Client: The target is a sialidase family protein from an unclassified Proteiniphilum, possibly a single domain of it: RVSAEIDSPTLPVLTGKKYNPVQKIRLIRDSTGLNREEYILEKVTLSLEGTTDISDIDKVMLFRAGENDKLETDHPVGEVQPTATKITFSNHFTVTEDTTILWVSVTLKKSIDLSHKIKIRCEEIVTDRGKLKILPHDAKELRAGVALRQHGQDGVHTSRIPGLATSKKGTLMAIYDA

The starting minibinder is: QDLNFGKGSKLFEVLFEKEDEEFTVVMSTTIRAKSQEELEEKIEKVAKKNPDVEYDAYIVLLA

Predicted starting complex, target first:
Amino acid sequence: RVSAEIDSPTLPVLTGKKYNPVQKIRLIRDSTGLNREEYILEKVTLSLEGTTDISDIDKVMLFRAGENDKLETDHPVGEVQPTATKITFSNHFTVTEDTTILWVSVTLKKSIDLSHKIKIRCEEIVTDRGKLKILPHDAKELRAGVALRQHGQDGVHTSRIPGLATSKKGTLMAIYDA
Amino acid sequence: QDLNFGKGSKLFEVLFEKEDEEFTVVMSTTIRAKSQEELEEKIEKVAKKNPDVEYDAYIVLLA
Repeated sequence: RVSAEIDSPTLPVLTGKKYNPVQKIRLIRDSTGLNREEYILEKVTLSLEGTTDISDIDKVMLFRAGENDKLETDHPVGEVQPTATKITFSNHFTVTEDTTILWVSVTLKKSIDLSHKIKIRCEEIVTDRGKLKILPHDAKELRAGVALRQHGQDGVHTSRIPGLATSKKGTLMAIYDA
Repeated sequence: QDLNFGKGSKLFEVLFEKEDEEFTVVMSTTIRAKSQEELEEKIEKVAKKNPDVEYDAYIVLLA
């Protein structure tokens, strides 16, 4: 038997950041089972209810990660451009591990109303062996923000302010461009 | 990103996150500003206090 444990960082969701981690889904295999055969993850359904404006969101992605607490983007397993509060990932993939981590990320449009909030809840996970039990969780209402500089570039330490460049260039460009 | 300054001031939290460690905020400060120019000047002053620190920086509108 497999259960899903949901955990959400409370970090703001940033314009100018490619992948904002918003939800960790931990798939936990029941250790009392005698049969440890692999299973197929068939569907993940999320809800954006409570989000101020769905059009703030450019895309929502699902990534497969190992057993760690950080978003890893090497293994995308789903991508949806939301048009309603219900989001469905229908990509199939095989799970062999006793514990598997999925990360949900949000990419925002380049410019949004920064007073808006983003909220995401995991509603349903379906496998070839049936629907998973999702442990109780409280979805968090996340603030919006603006990335001024992001890590993970190829070792160049240039100061750029891509998030603010779309509204008005100013003194911040000099801080990060120097 | 347009910050939509009007007649009043806006309150921002400015956060600096350690570049190599996601989710690790090394410094944050609150800045009130009436314009983008004022906000940028105040952020520049804070950043100059830590010139050798490699960081990701972001802002959040508070009010």

Consultant: Every structure and effect here is a computed prediction, with no experimental confirmation.

Client: Does Q1→N/L61→Q bind more tightly or more loosely than the starting design, our reference?

Consultant: Far more loosely, in the prediction. Binder Q1 hydrogen-bonds to target T15 and the I112 backbone, and rests against S111, L114 and V146. The shorter asparagine keeps only V146, while Q61 still meets target L114. The binder shifts, and its E22 loses a salt bridge to target K17.

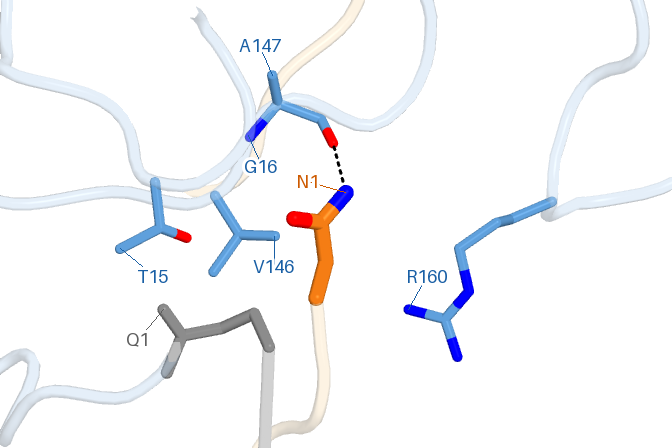
Q1→N near target T15 and V146, with the old binder overlaid on the new pose; old side chains are gray, new ones orange and target residues blue. Throughout, dashed lines are the polar contacts of just the one model drawn; the discussion ignores those that don't recur across predictions.

Client: How does E54→D/L61→F alter the interaction?

Consultant: It is predicted to be greatly diminished. The binder docks differently, with the bulkier F61 against target R143, A144 and G145 instead of L114. D54 loses the glutamate's faint contact with target H157.

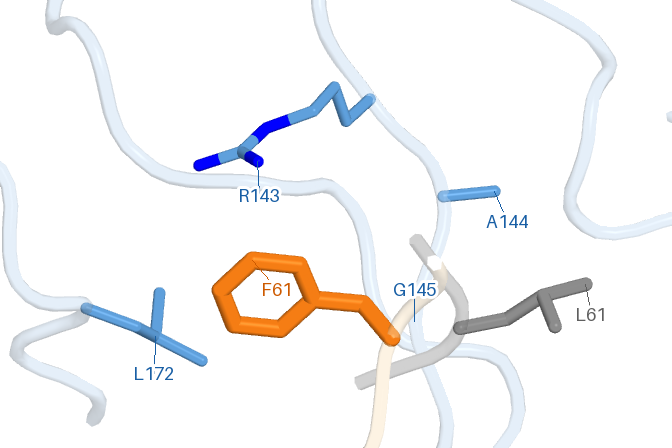
L61→F by target R143, A144 and G145, with the old binder overlaid on the new pose.

Client: Does F23→Y/K48→A improve binding?

Consultant: Yes, predicted binding improves, and this becomes the reference. In a shifted pose, binder Y23 keeps the phenylalanine's contacts with target L11 and P21 and adds K17 and L71. A ring with a polar tip plausibly suits this mix of hydrophobic and charged neighbors. Helix position 48 makes no stable contact either way, though its contribution cannot be separated.

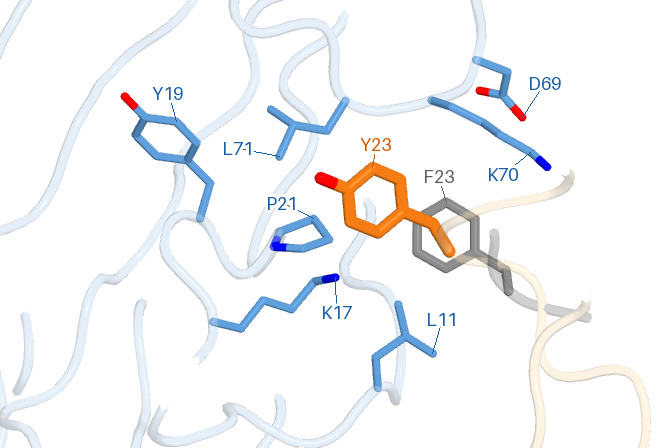
F23→Y among target L11, K17, P21 and L71.

Client: Does L15→I/E44→A/A57→S bind less well than the reference?

Consultant: Yes, the model has it binding much less well, in a different pose. Binder A57 pairs its backbone with target L148 and R149, whereas S57 merely rests against R149. A44 gives up the contact with target I161, and I15 a marginal one with P12. The lost strand pairing may matter most.

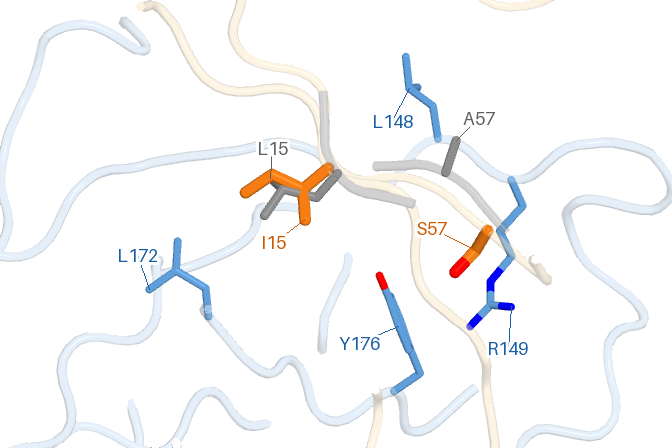
A57→S and L15→I with target L148 and R149, the old binder overlaid on the new pose.

Client: Is Y55→L/I59→V tighter or looser?

Consultant: Neither; it is expected to bind about as well, so the reference stays. Binder L55 makes a backbone hydrogen bond to target R149. The smaller V59 keeps its backbone pairing with target V146 and packs against L148, but no longer against V146. New contacts elsewhere, including binder L39 with target L148, bring no clear gain.

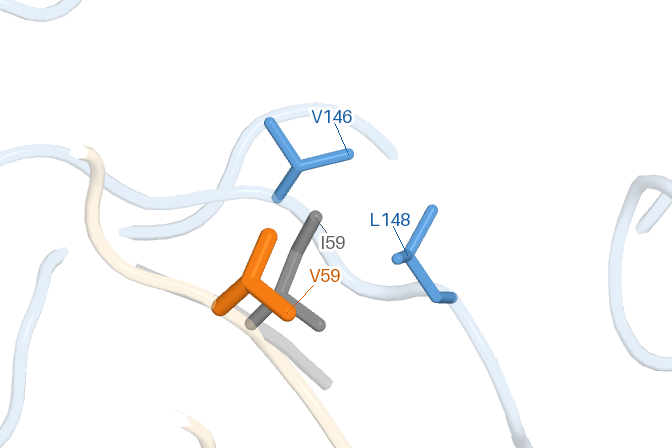
I59→V beside target V146 and L148.

Client: What does I59→Y/L62→Q do to the interaction?

Consultant: It leaves the predicted strength about unaltered, and is not carried forward. The pose changes, however: binder Y59 abandons target V146 and L148 for P12 and L14, while Q62 meets target L114 and makes a backbone hydrogen bond to R143. These contacts may offset the lost pairing.

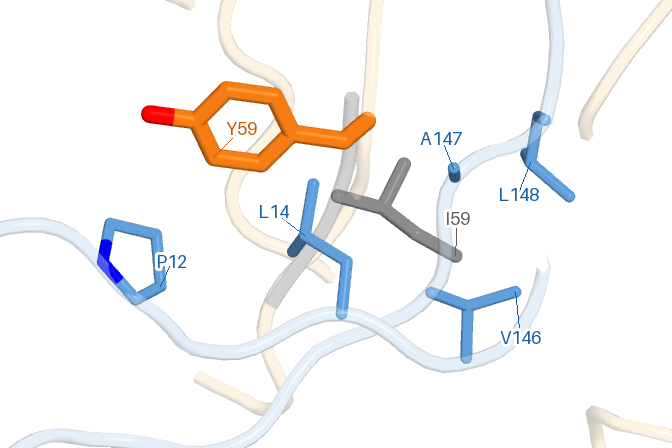
I59→Y among target P12, L14, V146 and L148, with the old binder overlaid on the new pose.

Client: Is binding improved with Q1→R/E21→K/Y23→F?

Consultant: No, modelled binding declines sharply. Binder R1 loses the glutamine's contacts and lies near target K110, where like charges may repel. As the pose shifts, binder F23 touches target P9, L11 and P21 but misses K17 and L71. K21 loses a slight contact with target K70.

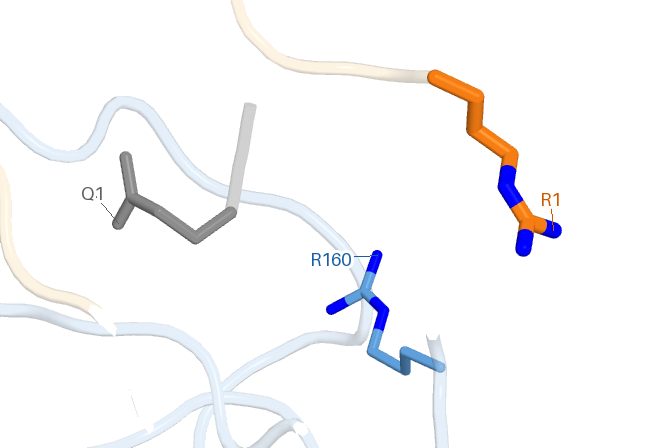
Q1→R with target R160, the old binder overlaid on the new pose.

Client: Does E22→Q/Q36→S/Y58→F bind less well?

Consultant: Yes, less well, by the prediction. Neutral Q22 trades the salt bridge with target K17 for a backbone hydrogen bond to K70 as the binder shifts. F58 still lies on target P12 and L14, and position 36 has no stable contact either way, so the missing charge is the likeliest cause.

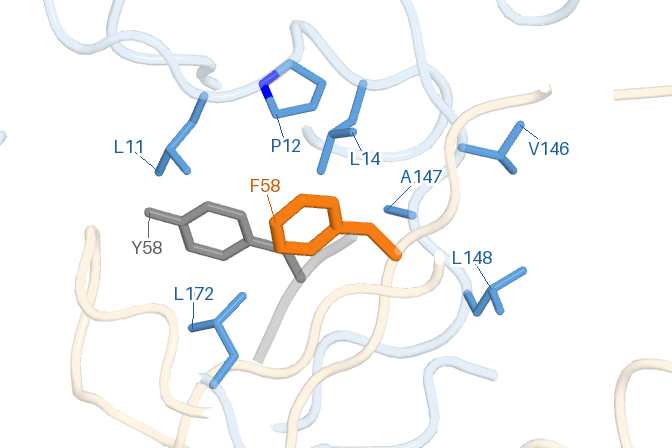
Y58→F beside target P12 and L14.

Client: Does A47→V/Y55→L/I59→V bind more tightly or more loosely?

Consultant: More tightly, as computed, and it becomes the reference. Binder A47 only grazes target R160, whereas V47 packs against R149, plausibly along its hydrocarbon stem. L55 and V59 make the same backbone bonds as when tried without V47; that pair was neutral, so A47→V makes the difference in this background. The shifted binder adds L3 against target V146, L39 against L148 and a hydrogen bond from E54 to H151, while its L61 leaves target L114.

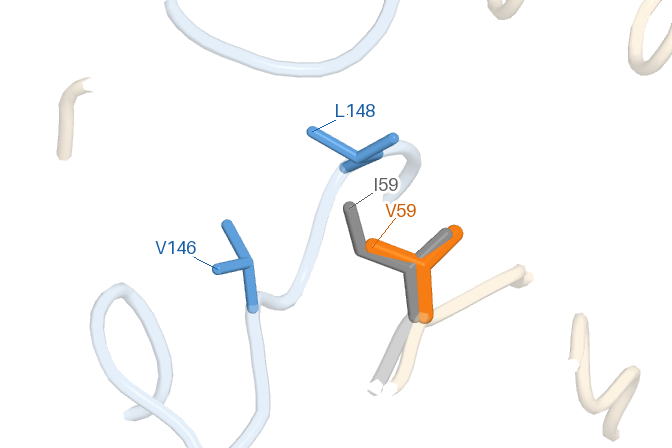
I59→V with target V146 and L148.

Client: How does E40→P/E54→D/A57→E affect the interaction?

Consultant: The predicted interaction is greatly diminished, with no reliable placement of the binder. In the reference, binder E40 touches target S159, E54 bonds to H151, and A57 pairs with L148 and R149. Proline may disrupt the helix and glutamate may crowd the paired strand, but no new contacts are available to confirm this.

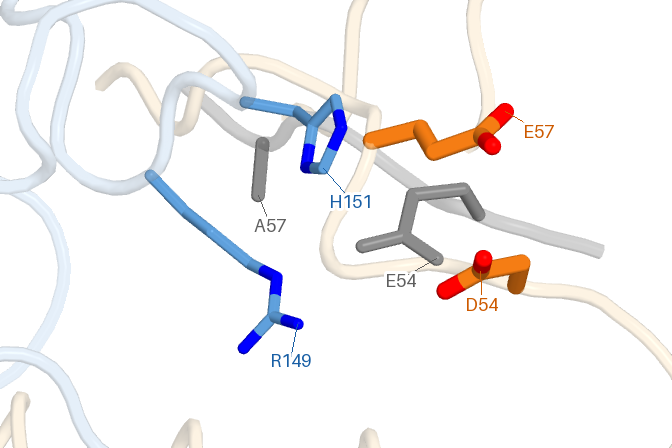
E54→D and A57→E near target R149 and H151, with the variant overlaid on the reference pose.

Client: Does L3→I/E13→P/E19→P improve binding?

Consultant: No, it is expected to fall steeply, and the model cannot settle on a pose. In the reference, binder L3 contacts target V146, E13 forms a salt bridge with R143, and E19 touches H151. P13 removes both that charge and a backbone hydrogen-bond donor, so the binder's first strand may suffer too.

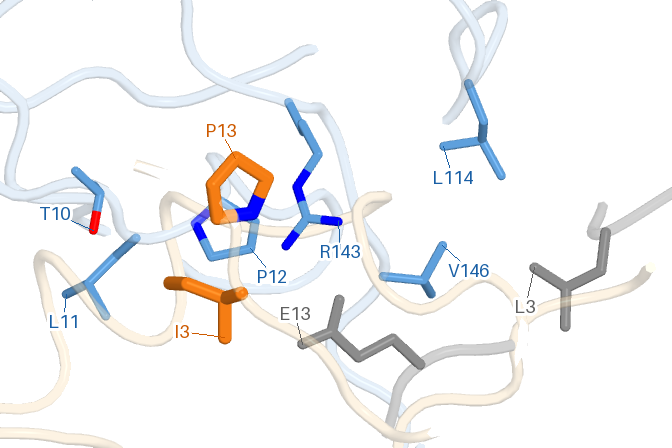
L3→I and E13→P near target V146 and R143, with the variant overlaid on the reference pose.

Client: Does Q36→D/I43→W bind less well?

Consultant: Yes, far less well in the model. Both original helix residues just brush target L148. D36 loses that contact and W43 packs against L148, but the binder moves: its E19, E22 and Y23 lose target H151, K17 and P21, respectively. The large ring may displace it, and new contacts with target K169 and Y176 evidently do not compensate.

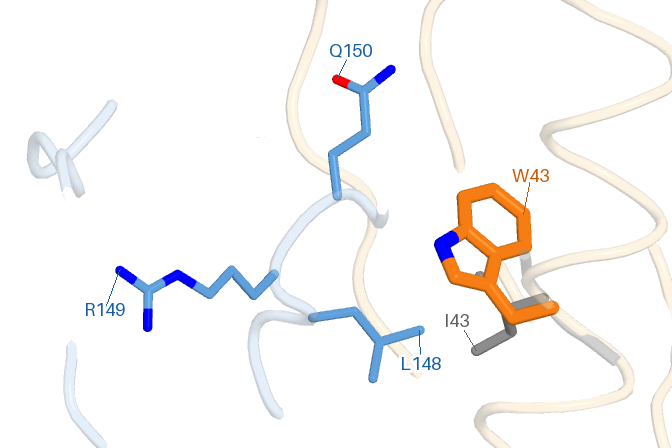
I43→W beside target L148, with the old binder overlaid on the new pose.

Client: Is Q1→E/D56→Q tighter or looser?

Consultant: Much looser, according to the prediction. Binder E1 has the glutamine's length but lacks its side-chain hydrogen-bond donor, and keeps only a trace of contact with target V146. Q56 stays by target Q150 and H151, but loses R149 and the bond to the H151 backbone. In the shifted pose, binder E54 also loses its bond to H151.

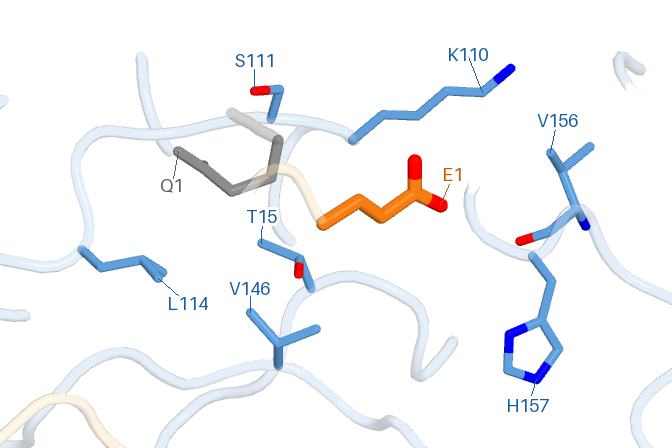
Q1→E with target T15, S111, L114 and V146.

Client: How does L3→G/Q36→S/V60→I alter the interaction?

Consultant: The computed interaction is much diminished. Binder G3 has no side chain to lay on target V146, and Q1 loses target T15, S111 and I112, suggesting that L3 helps seat the N-terminus. I60 retains target P12 and R143. The shifted binder gains contacts, including S36 with target P162 and F5 with L164 and L172, without recovering.

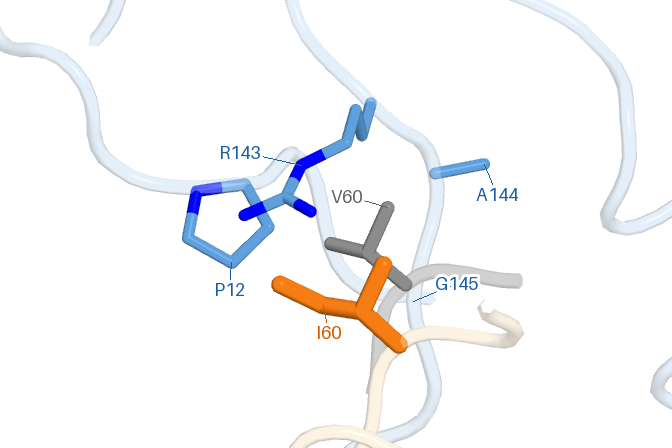
V60→I beside target P12 and R143.

Client: Is binding improved with L15→A/E17→R/E19→R?

Consultant: No, predicted binding drops heavily, and no pose is dependable. In the reference, binder L15 rests on target P12, E17 skims K17, and E19 touches H151. Alanine removes hydrophobic bulk, and the arginines may be unwelcome on a surface carrying target K17 and R149.

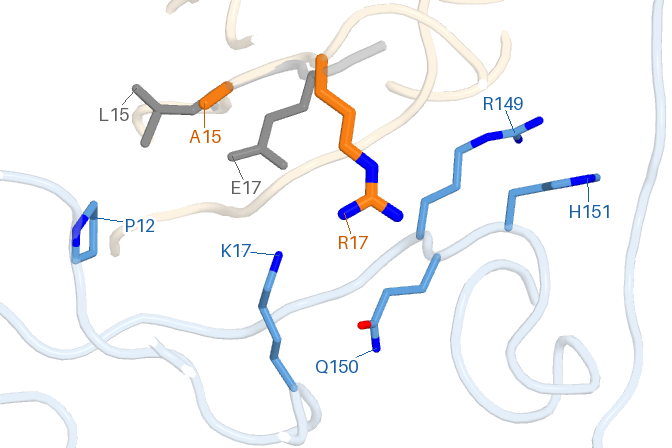
E17→R and L15→A near target K17 and P12, with the variant overlaid on the reference pose.

Client: Does E13→D/Y23→M bind less well?

Consultant: Yes, it is modelled as binding less well. Binder D13 keeps the salt bridge with target R143, but M23 touches only target L11 instead of K17, P21 and L71, which points toward the lost ring. The binder shifts, gaining backbone bonds to target R149 and H151, while its V47 contact and E44 salt bridge with R149 disappear.

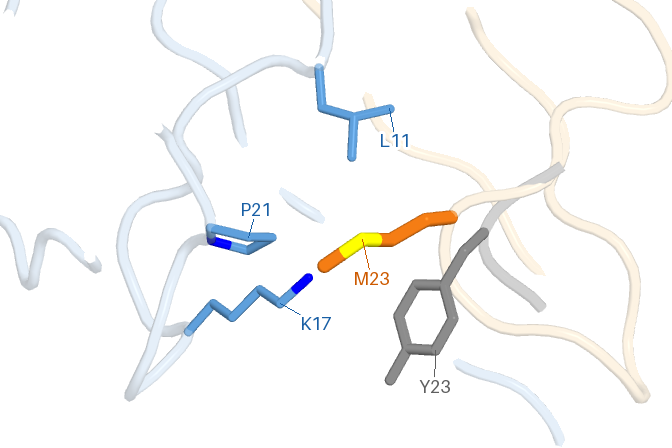
Y23→M near target L11, K17 and P21, with the old binder overlaid on the new pose.

Client: Does V47→L/E54→A bind more tightly or more loosely?

Consultant: More loosely, in the prediction. Binder L47 still packs against target R149, but A54 cannot hydrogen-bond to H151. The pose shifts, and binder L55 loses its backbone bond to R149, although Y58 gains a bond to target K17. Either substitution could be responsible.

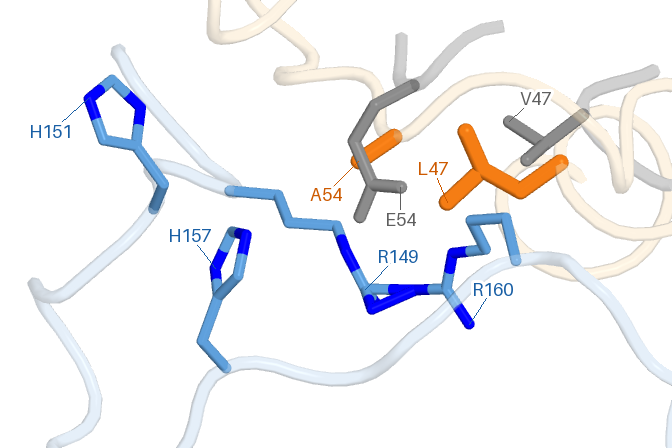
E54→A and V47→L beside target H151 and R149.

Client: What does Y23→A/E44→T/L62→W do to the interaction?

Consultant: It is expected to be greatly diminished. Binder A23 loses target K17, P21 and L71, and T44 loses both I161 and the salt bridge with R149. W62, like the leucine, hardly reaches target R143, so its bulk offers little in return as the pose shifts.

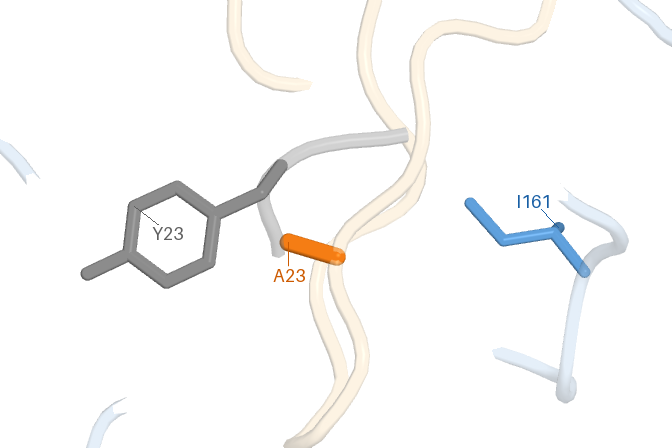
Y23→A with target I161, the old binder overlaid on the new pose.

Client: Which design is best overall?

Consultant: The one carrying F23→Y/A47→V/K48→A/Y55→L/I59→V, predicted to bind far better than the start, with a confidently modelled interface. Its sequence is: QDLNFGKGSKLFEVLFEKEDEEYTVVMSTTIRAKSQEELEEKIEKVVAKNPDVELDAYVVLLA

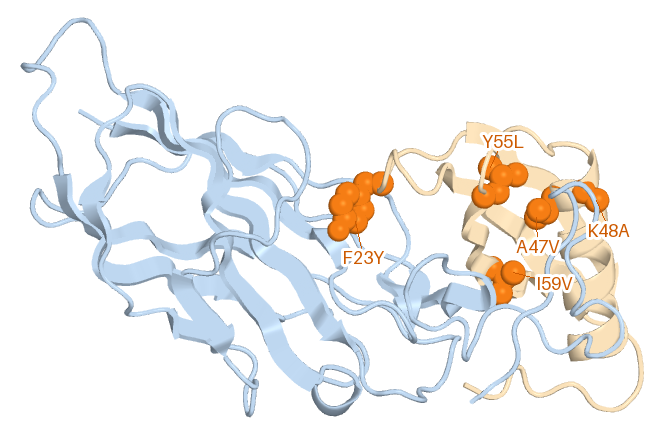
The final complex, with the target pale blue, the binder pale orange and side chains that differ from the start as orange spheres.

Client: What does this target want from a binder?

Consultant: The predictions favor a binder strand paired with target V146, L148 and R149, with small A57, valine at 59, and Y58 and V60 covering target P12. On the helix, they favor compact, hydrophobic V47 against target R149 and L39 against L148. Beside the strand pairing, glutamine at binder position 1 bonds to the target I112 backbone, with L3 on V146, while tyrosine at 23 spans target K17, P21 and L71.

They also favor acidic side chains: binder E13, E22 and E44 facing target R143, K17 and R149, and E54 and D56 at target H151. Since substitutions came in groups, individual preferences remain inferences. The predictions argue against replacing Q1 or Y23, removing those acids, enlarging A57, placing tryptophan at 43, or putting proline into the helix or first strand.